User: A tyrosine sits in a loop of my target, close to a tryptophan and just beyond a helix rich in aromatic residues. The protein is the VapC ribonuclease aq_1901 from Aquifex aeolicus, and the binder is a 77-residue minibinder.

Target: MKLLDTTVLLDFLSGEEEKVETIEQFFEELSQKGEKLFVPEEVIIELVYFLEHGYKWEREDIYEVVETILNDELFNVELKPFIREAIKLYSKRQGTFLDCLKSVKAKKMGIKEVVSFGRRFKKLGFKTVNPYEES

Starting binder: MSRIARRSRRYEDRYLENMANPEKGQEIAANMVAIAKDWLAGKNDVSKDALLVFARQILPHVDDPEVKSLAAEVEAA

Predicted complex (target, then binder):
């Protein structure tokens, strides 16, 4: 099993045709052998960042490509259930991808309150506790 | 067969094809500039190599000296 870095995913998704074809062939050869690629959580976070803020993909398109990665047996994605729920919340515009991911992890632990200066976690279902406000 | 291979070929909003549109290409180049400036200032922590991949994909399609200069500055950092 090999680790898949963000760089190869960016070339695969948005690179020139020759590079995309080379990477597609490499992925197909691994898939035919039954070999998997480990995809760290950090790589998904970074991919979403570049697709949204660099390449200006719409959230719906980012959702679809991340879902495709999650559903392909070639990829062994770290924390897959958390990422799947987080990208769904993200596509519904309930927050940034990172805030959605924090939310999913916190809910899994039974956490209901967020210590934060902002109120962006209210849409995600949390009570916000601002340390500068009166108790 | 890999579903991701089919998805990559079917993706309707291919950014490299959109780089032929001058307005879209300039917007993506401006985004690269903003991201690179933030990275150099320590304001984001994306990987250097991922930022360079993004920058190098843009360079052949946009005649923008700031993109080229910032890509070189990121590489040297």
């Amino acid at each position: 099993m090999k680790l898949l870095d963000t760089t190869v995913l960016l070339d695969f998704l948005s690179g020139e045709e020759e590079k995309v074809e080379t990477i597609e062939q490499f992925f197909e050869e691994l898939s035919q052998k039954g070999e998997k690629l480990f995809v760290p959580e950090e790589v998904i976070i970074e991919l979403v960042y570049f697709l949204e803020h660099g390449y200006k993909w719409e959230r719906e398109d980012i959702y679809e490509v991340v879902e495709t990665i999650l559903n392909d047996e070639l990829f062994n994605v770290e924390l897959k259930p958390f990422i799947r729920e987080a990208i769904k919340l993200y596509s519904k515009r309930q927050g940034t991808f990172l805030d959605c991911l924090k939310s999913v992890k916190a809910k899994k632990m039974g956490i209901k309150e967020v210590v934060s200066f902002g109120r962006r976690f209210k849409k995600l279902g949390f009570k916000t506790v601002n340390p500068y406000e009166e108790s | 067969m890999s579903r991701i291979a089919r998805r990559s070929r079917r993706y309707e909003d291919r950014y490299l094809e959109n780089m032929a549109n001058p307005e879209k290409g300039q917007e993506i180049a401006a985004n690269m500039v903003a991201i690179a400036k933030d990275w150099l200032a320590g304001k984001n922590d994306v990987s250097k190599d991922a930022l360079l991949v993004f920058a190098r994909q843009i360079l052949p399609h946009v005649d923008d000296p700031e993109v080229k200069s910032l890509a070189a500055e990121v590489e040297a950092a």

How do they meet?

Advisor: That tyrosine, target Y55, touches binder Y15 in helix 1 and binder F54 and Q57 in helix 3. Binder helix 2 and the following loop cover target Y49, F50 and H53, while the beginning of helix 1 lies against target F12, T68, I69 and F75. All structures and binding effects here are predicted by computation, not measured. Each design is compared with the template, the best binder so far.

User: What do L16A in helix 1 and I35Q in helix 2 do?

Advisor: Computed binding goes down, so neither is kept. Binder I35 rests against target Y49 and H53, whereas glutamine retains only Y49. Position 16 has no steady contact either way, which makes lost hydrophobic packing at 35 the likelier cause. A new hydrogen bond from binder Y11 to target E64 does not compensate.

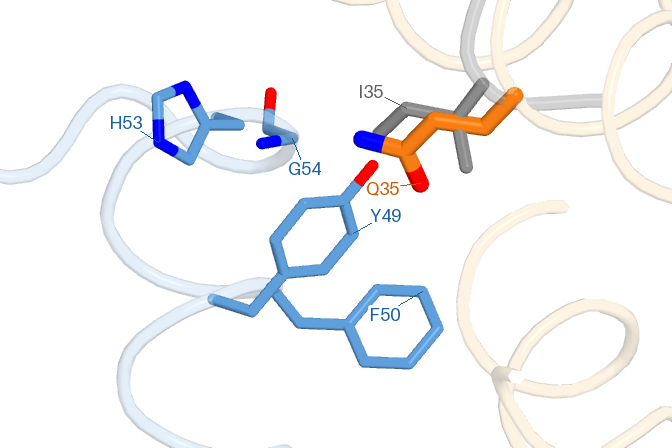
I35Q, with the old side chain gray, the new one orange, and target Y49, F50, H53 and G54 blue. Dashes in these pictures mark polar contacts in a single prediction; the description keeps to bonds found in a majority of the models.

User: And Y15E with A50R?

Advisor: The pair is predicted to destabilize the complex greatly and is dropped. Binder Y15 normally leans on target Y55, and binder A50, in helix 3, fits against target T6 and F50. The variant cannot be placed reliably. Arginine may be too large for alanine's space, or glutamate a poor substitute for an aromatic ring.

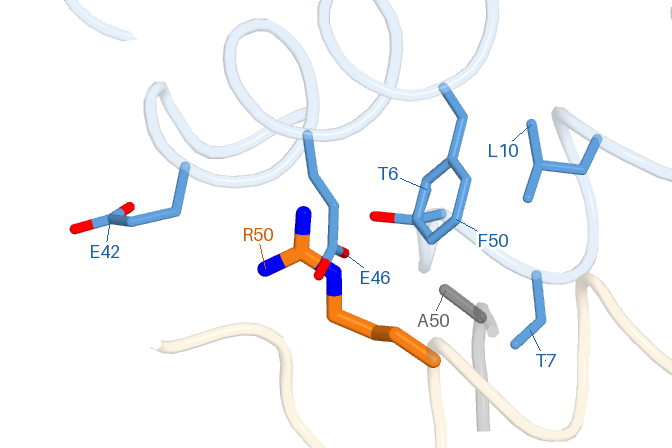
A50R laid onto the earlier design's pose, with target T6, T7, L10, E46 and F50.

User: What about N18Q alone, in helix 1?

Advisor: Computed binding is essentially unchanged, and the template stays. Asparagine makes no lasting contact, and the longer glutamine only grazes target Y55, K56 and W57.

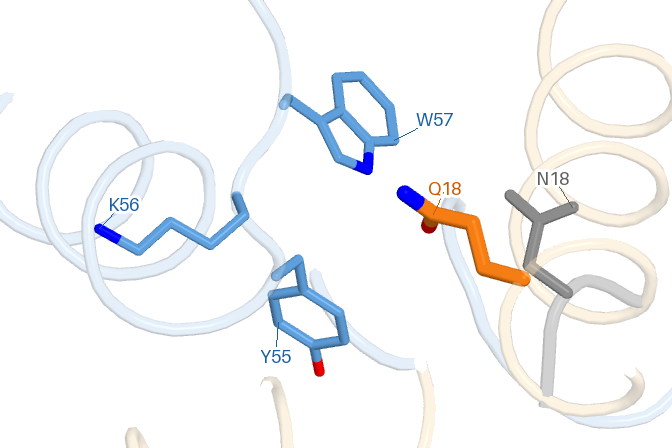
N18Q beside target Y55, K56 and W57.

User: How does R3N in helix 1 fare with I35R?

Advisor: Computed binding goes down sharply, and both are discarded. In the template, binder R3 has a backbone hydrogen bond to target D72, and binder I35 covers target Y49 and H53. No dependable arrangement emerges for the variant. Both polar replacements at 35 accompany losses, suggesting a hydrophobic preference, though neither is tested alone.

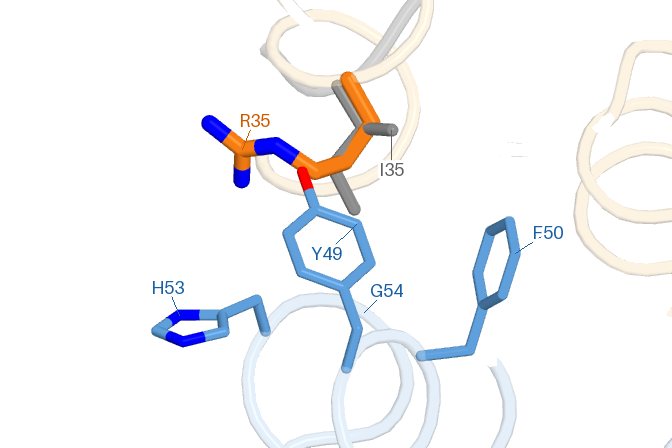
I35R with target Y49, F50, H53 and G54.

User: What happens with D49L and Q57K, both in helix 3?

Advisor: They are predicted to destabilize the complex severely, so the template stands. Binder D49 only brushes target T7, but binder Q57 hydrogen-bonds to target D11, Y55 and the backbone of L10. Lysine cannot both donate and accept as an amide does, which may matter, although the variant's position is too uncertain to tell.

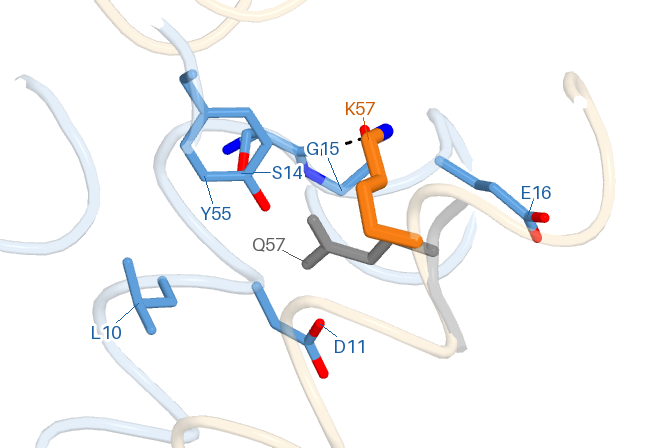
Q57K among target L10, D11, S14 and Y55.

User: And I4L, S47T and Q57N together?

Advisor: Computed binding holds about level, and the design is not adopted. In helix 1, binder L4 keeps isoleucine's packing against target F12, T68, I69 and F75 but loses the backbone bond to D72. In the loop, binder T47 adds packing against target E46. The shorter binder N57 still bonds to target D11 and Y55 but no longer to L10. Gains and losses may cancel.

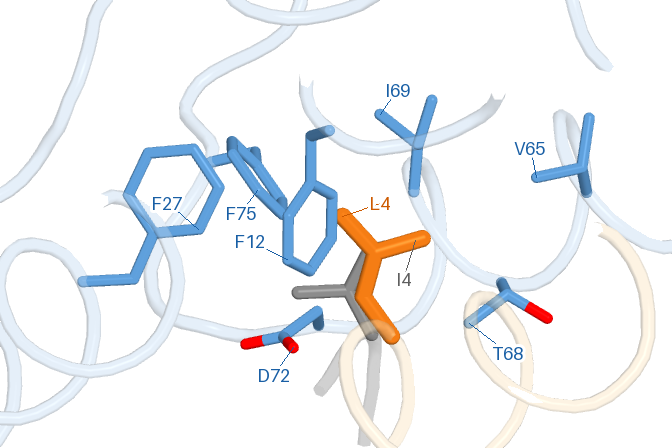
I4L with target F12, T68, I69, D72 and F75.

User: What if Q57N comes with R3F and E12R in helix 1?

Advisor: This combination is predicted to stabilize the complex and becomes the template. Binder F3 lies against target D72 in place of the backbone bond. Binder R12 reaches target E17 and V20, where glutamate had no steady contact, and a positive charge plausibly suits that acidic neighborhood. Binder N57 hydrogen-bonds to target D11 and S14. Binder S8 and Y11 also gain bonds to target E24 and T68, respectively. No single substitution can claim the credit.

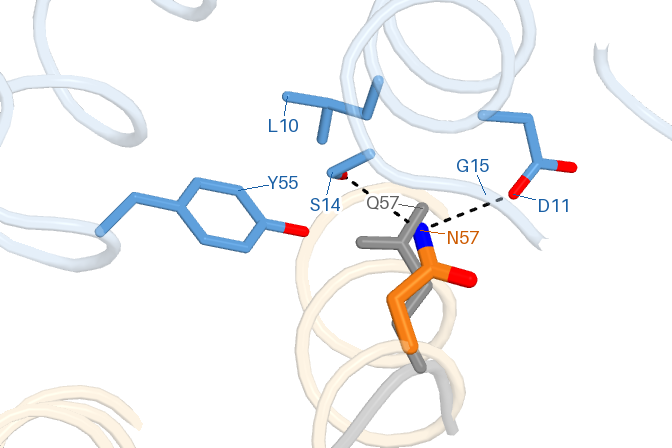
Q57N with target L10, D11, S14, G15 and Y55.

User: What do F3Y and R14E do to helix 1?

Advisor: Computed binding goes down, and neither is retained. Binder R14 forms a salt bridge with target D61, so glutamate puts like charges together, a likely source of the loss. The ring at binder position 3 also moves from target D72 to T68, and binder Y11 loses its bond to that threonine.

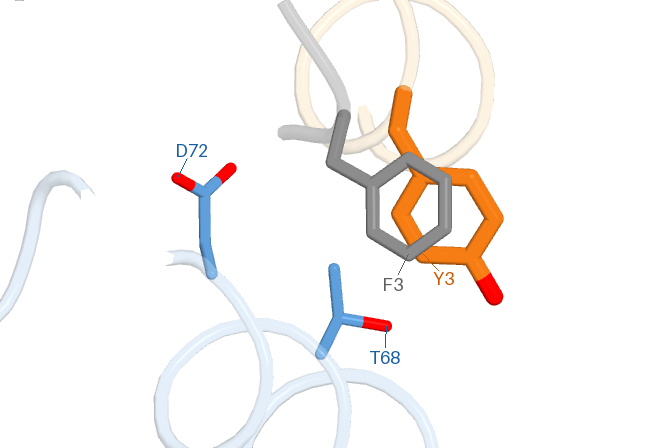
F3Y beside target T68 and D72.

User: How about M1S at the N-terminus with S47T?

Advisor: Computed binding goes up, and both enter the template. Binder M1 hardly reaches target S31, whereas serine hydrogen-bonds to target D72. Binder T47 preserves serine's backbone and side-chain bonds to target E46 and adds packing, presumably through its methyl group. Their separate contributions are unresolved.

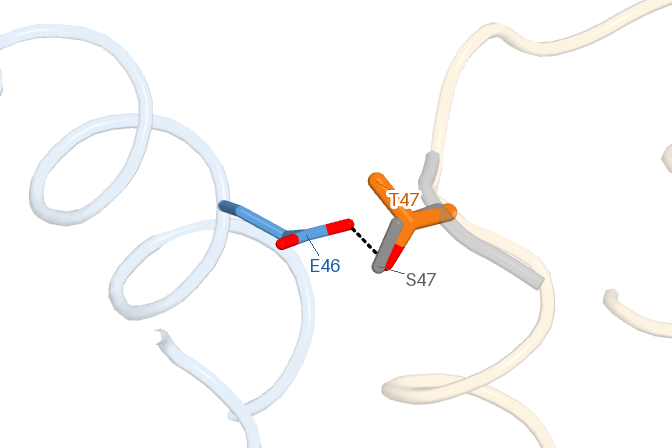
S47T beside target E46.

User: And S1D, V46T and D49N?

Advisor: The set is predicted to destabilize the complex and is left behind. Binder D1 loses serine's bond to target D72, perhaps through charge repulsion. In the loop, binder T46 still meets target Y49 and F50, but brings a hydroxyl to rings that probably prefer valine. Binder position 49 skims target T7 either way.

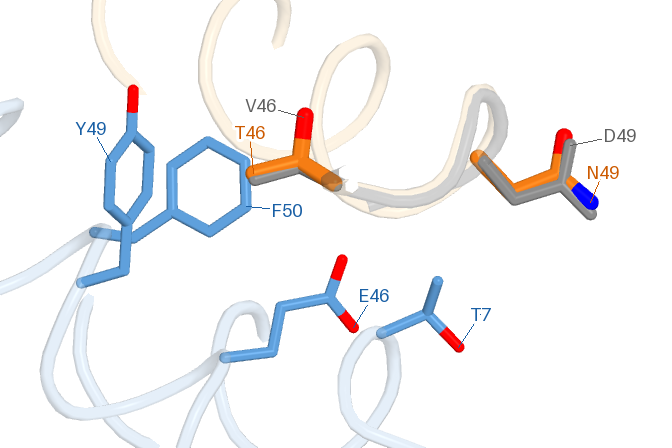
V46T and D49N with target T7, E46, Y49 and F50.

User: What comes of S2Y in helix 1 with F54L and N57P?

Advisor: Computed binding goes down steeply, so none carries forward. In the template, binder S2 grazes target D72, binder F54 sits against target F50, G54 and Y55, and binder N57 bonds to target D11 and S14. The variant has no trustworthy placement. Leucine may underfill the aromatic site, while proline removes the amide and could distort helix 3.

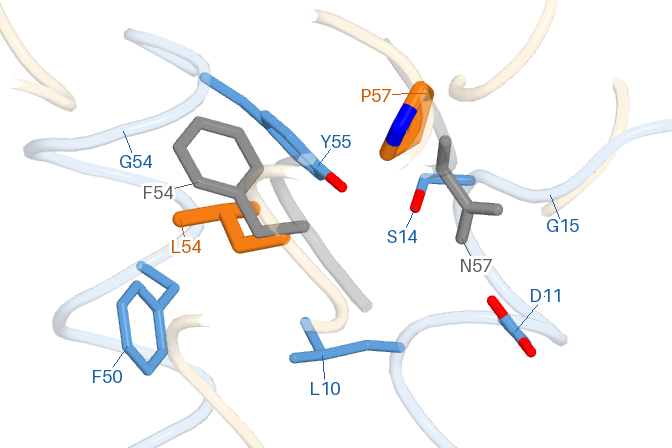
F54L and N57P with target D11, S14, F50, G54 and Y55.

User: What does F3K do by itself?

Advisor: It leaves computed binding about the same, and phenylalanine stays. In the current template, binder F3 nestles among target T68, I69, D72 and F75, while lysine scarcely meets T68. The contacts do not explain why losing that packing costs so little.

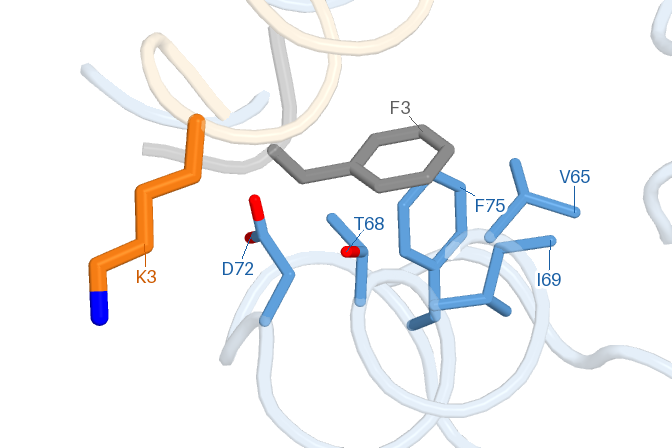
F3K with target V65, T68, I69, D72 and F75.

User: And S1H with S8N and Y15M in helix 1?

Advisor: No real change in binding is predicted, so the template remains. Binder H1 exchanges the bond to target D72 for contact with E28. Binder N8 bonds to the backbone of target F12, which serine only brushes, and touches L13. Binder M15 keeps tyrosine's partners, target S14 and Y55, and adds L13 and W57. Broader contact evidently need not raise computed binding.

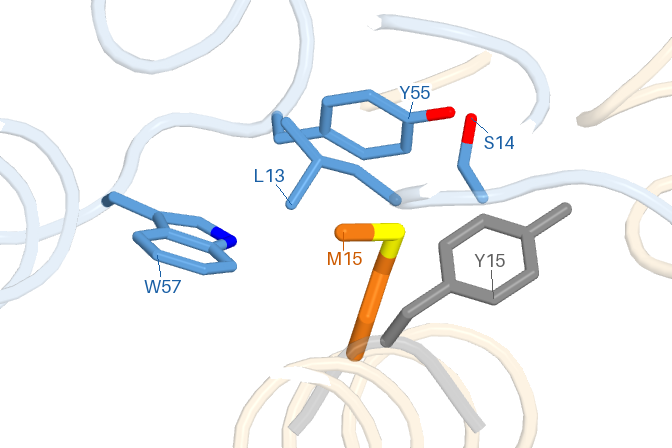
Y15M among target L13, S14, Y55 and W57.

User: What about R7G, also in helix 1?

Advisor: This substitution is predicted to stabilize the complex and joins the template. Binder R7 forms a salt bridge with target E64 in the starting design, but by now has no steady partner, and neither does glycine. Binder S2 gains a backbone bond to target D72. Removing a bulky side chain may let the helix settle, though the contacts do not establish that.

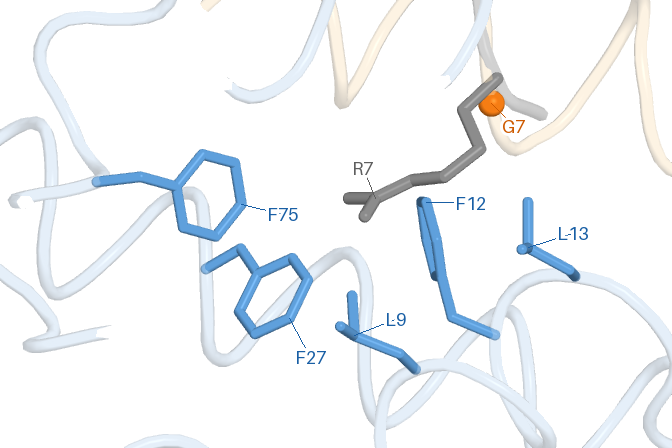
R7G with target L9, F12, L13, F27 and F75.

User: How do S1K and, in helix 1, R10Y compare?

Advisor: Computed binding barely moves, and they are not kept. Binder K1 gives up the bond to target D72, while binder Y10 replaces a salt bridge to target E64 with a hydrogen bond. New packing of binder S2 against target D72, and binder F3 against target V65, may offset this.

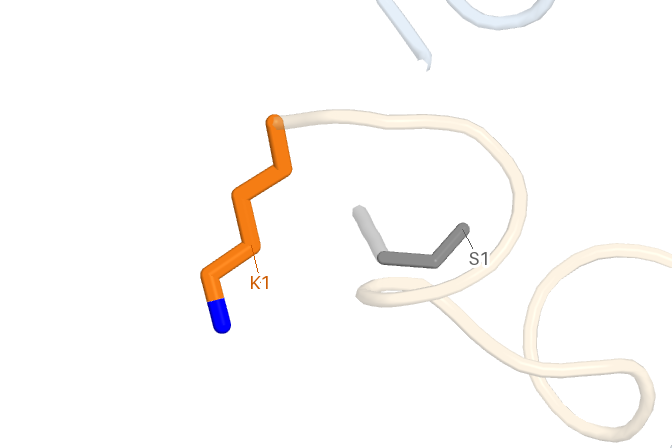
S1K, with the old binder laid onto the new pose and no target residue near enough to draw.

User: And R12F with V46N?

Advisor: They are predicted to destabilize the complex strongly, leaving the template as it is. Binder R12 has a salt bridge to target E17 and a bond to the backbone of target G15. Phenylalanine lies along target G15, E16 and E17 but can supply neither interaction. Binder N46 still touches target Y49 and F50, with a polar amide replacing hydrophobic valine. Either change could be responsible.

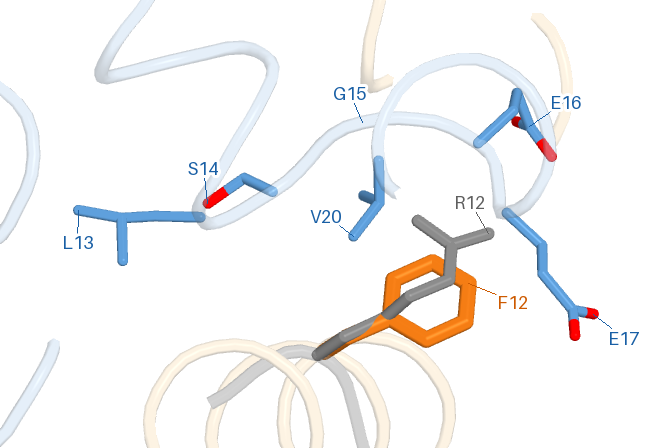
R12F beside target G15, E16, E17 and V20.

User: What do R9G and N18Q do in helix 1?

Advisor: Computed binding goes up, making this the template. Binder position 9 has no steady contact before or after. Binder Q18, unlike asparagine, hydrogen-bonds to target W57 and the backbone of Y55. Binder R6 gains a salt bridge to target E64, while binder R12 loses its bridge to target E17. Since N18Q alone is neutral in the starting design, the gain may depend on R9G or the intervening substitutions.

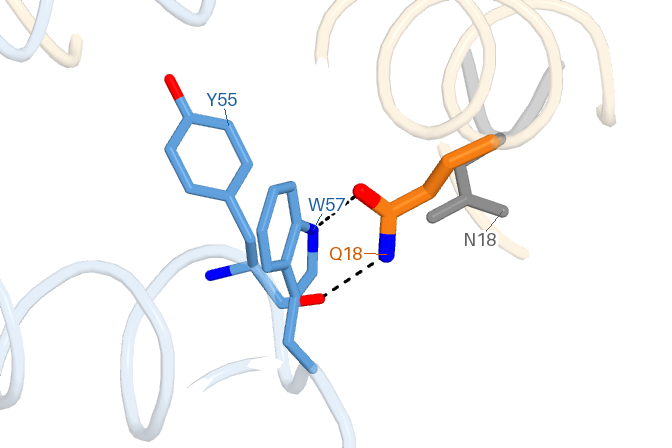
N18Q beside target Y55 and W57.

User: What about S8K with I28F in helix 2?

Advisor: The pair is predicted to destabilize the complex and is set aside. Binder K8 turns serine's hydrogen bond with target E24 into a salt bridge, and binder F28 touches target Y55 as isoleucine does. These contacts do not account for the loss, though the larger side chains might fit less comfortably.

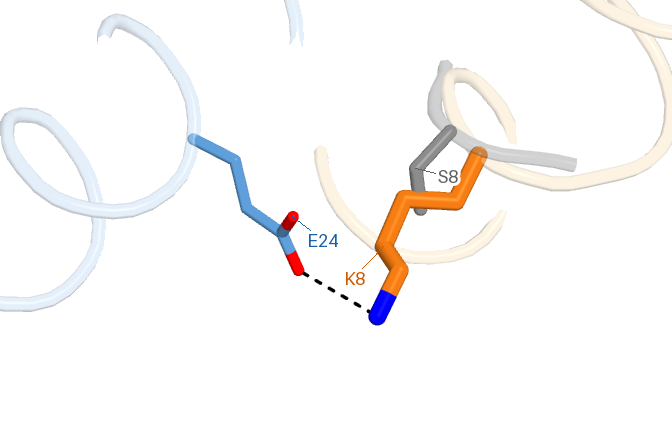
S8K beside target E24.

User: Which design comes out best overall?

Advisor: The one carrying M1S, R3F, R7G, R9G, E12R, N18Q, S47T and Q57N. Its computed binding is far above the starting binder's, and its interface is predicted with confidence.

Its sequence: SSFIARGSGRYRDRYLEQMANPEKGQEIAANMVAIAKDWLAGKNDVTKDALLVFARNILPHVDDPEVKSLAAEVEAA

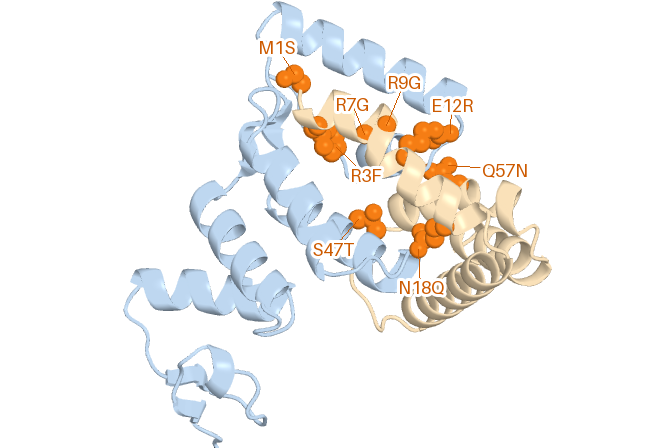
The whole final complex, with the target pale blue, the binder pale orange and side chains that differ from the start as orange spheres.

User: So what does this target want from a binder?

Advisor: The predictions favor hydrophobic cover for target Y49, F50, H53 and Y55, supplied by binder I35, V46, L51 and F54, with a small alanine at 50. Around that core, they favor neutral hydrogen-bonding groups: a hydroxyl at binder 47 for target E46, an amide at 57 for target D11 and S14, and, in the final setting, glutamine at 18 for target Y55 and W57.

Along helix 1, binder R6 and R10 pair with target E64, binder R14 with target D61, and binder R12 with the backbone of target G15. Binder F3 occupies the hydrophobic patch initially held by binder I4, suggesting that the helix has shifted, although lysine at 3 is tolerated in an earlier template. Glycine at 7 is the only substitution predicted to help on its own.

The predictions disfavor designs with polar residues at binder 35 or 46, a bulky charge at 50, acids at 1, 14 or 15, phenylalanine at 12, leucine at 54, lysine or proline at 57, or lysine at 8 paired with phenylalanine at 28. These warnings all come from combined substitutions, so blame for any one position remains an inference.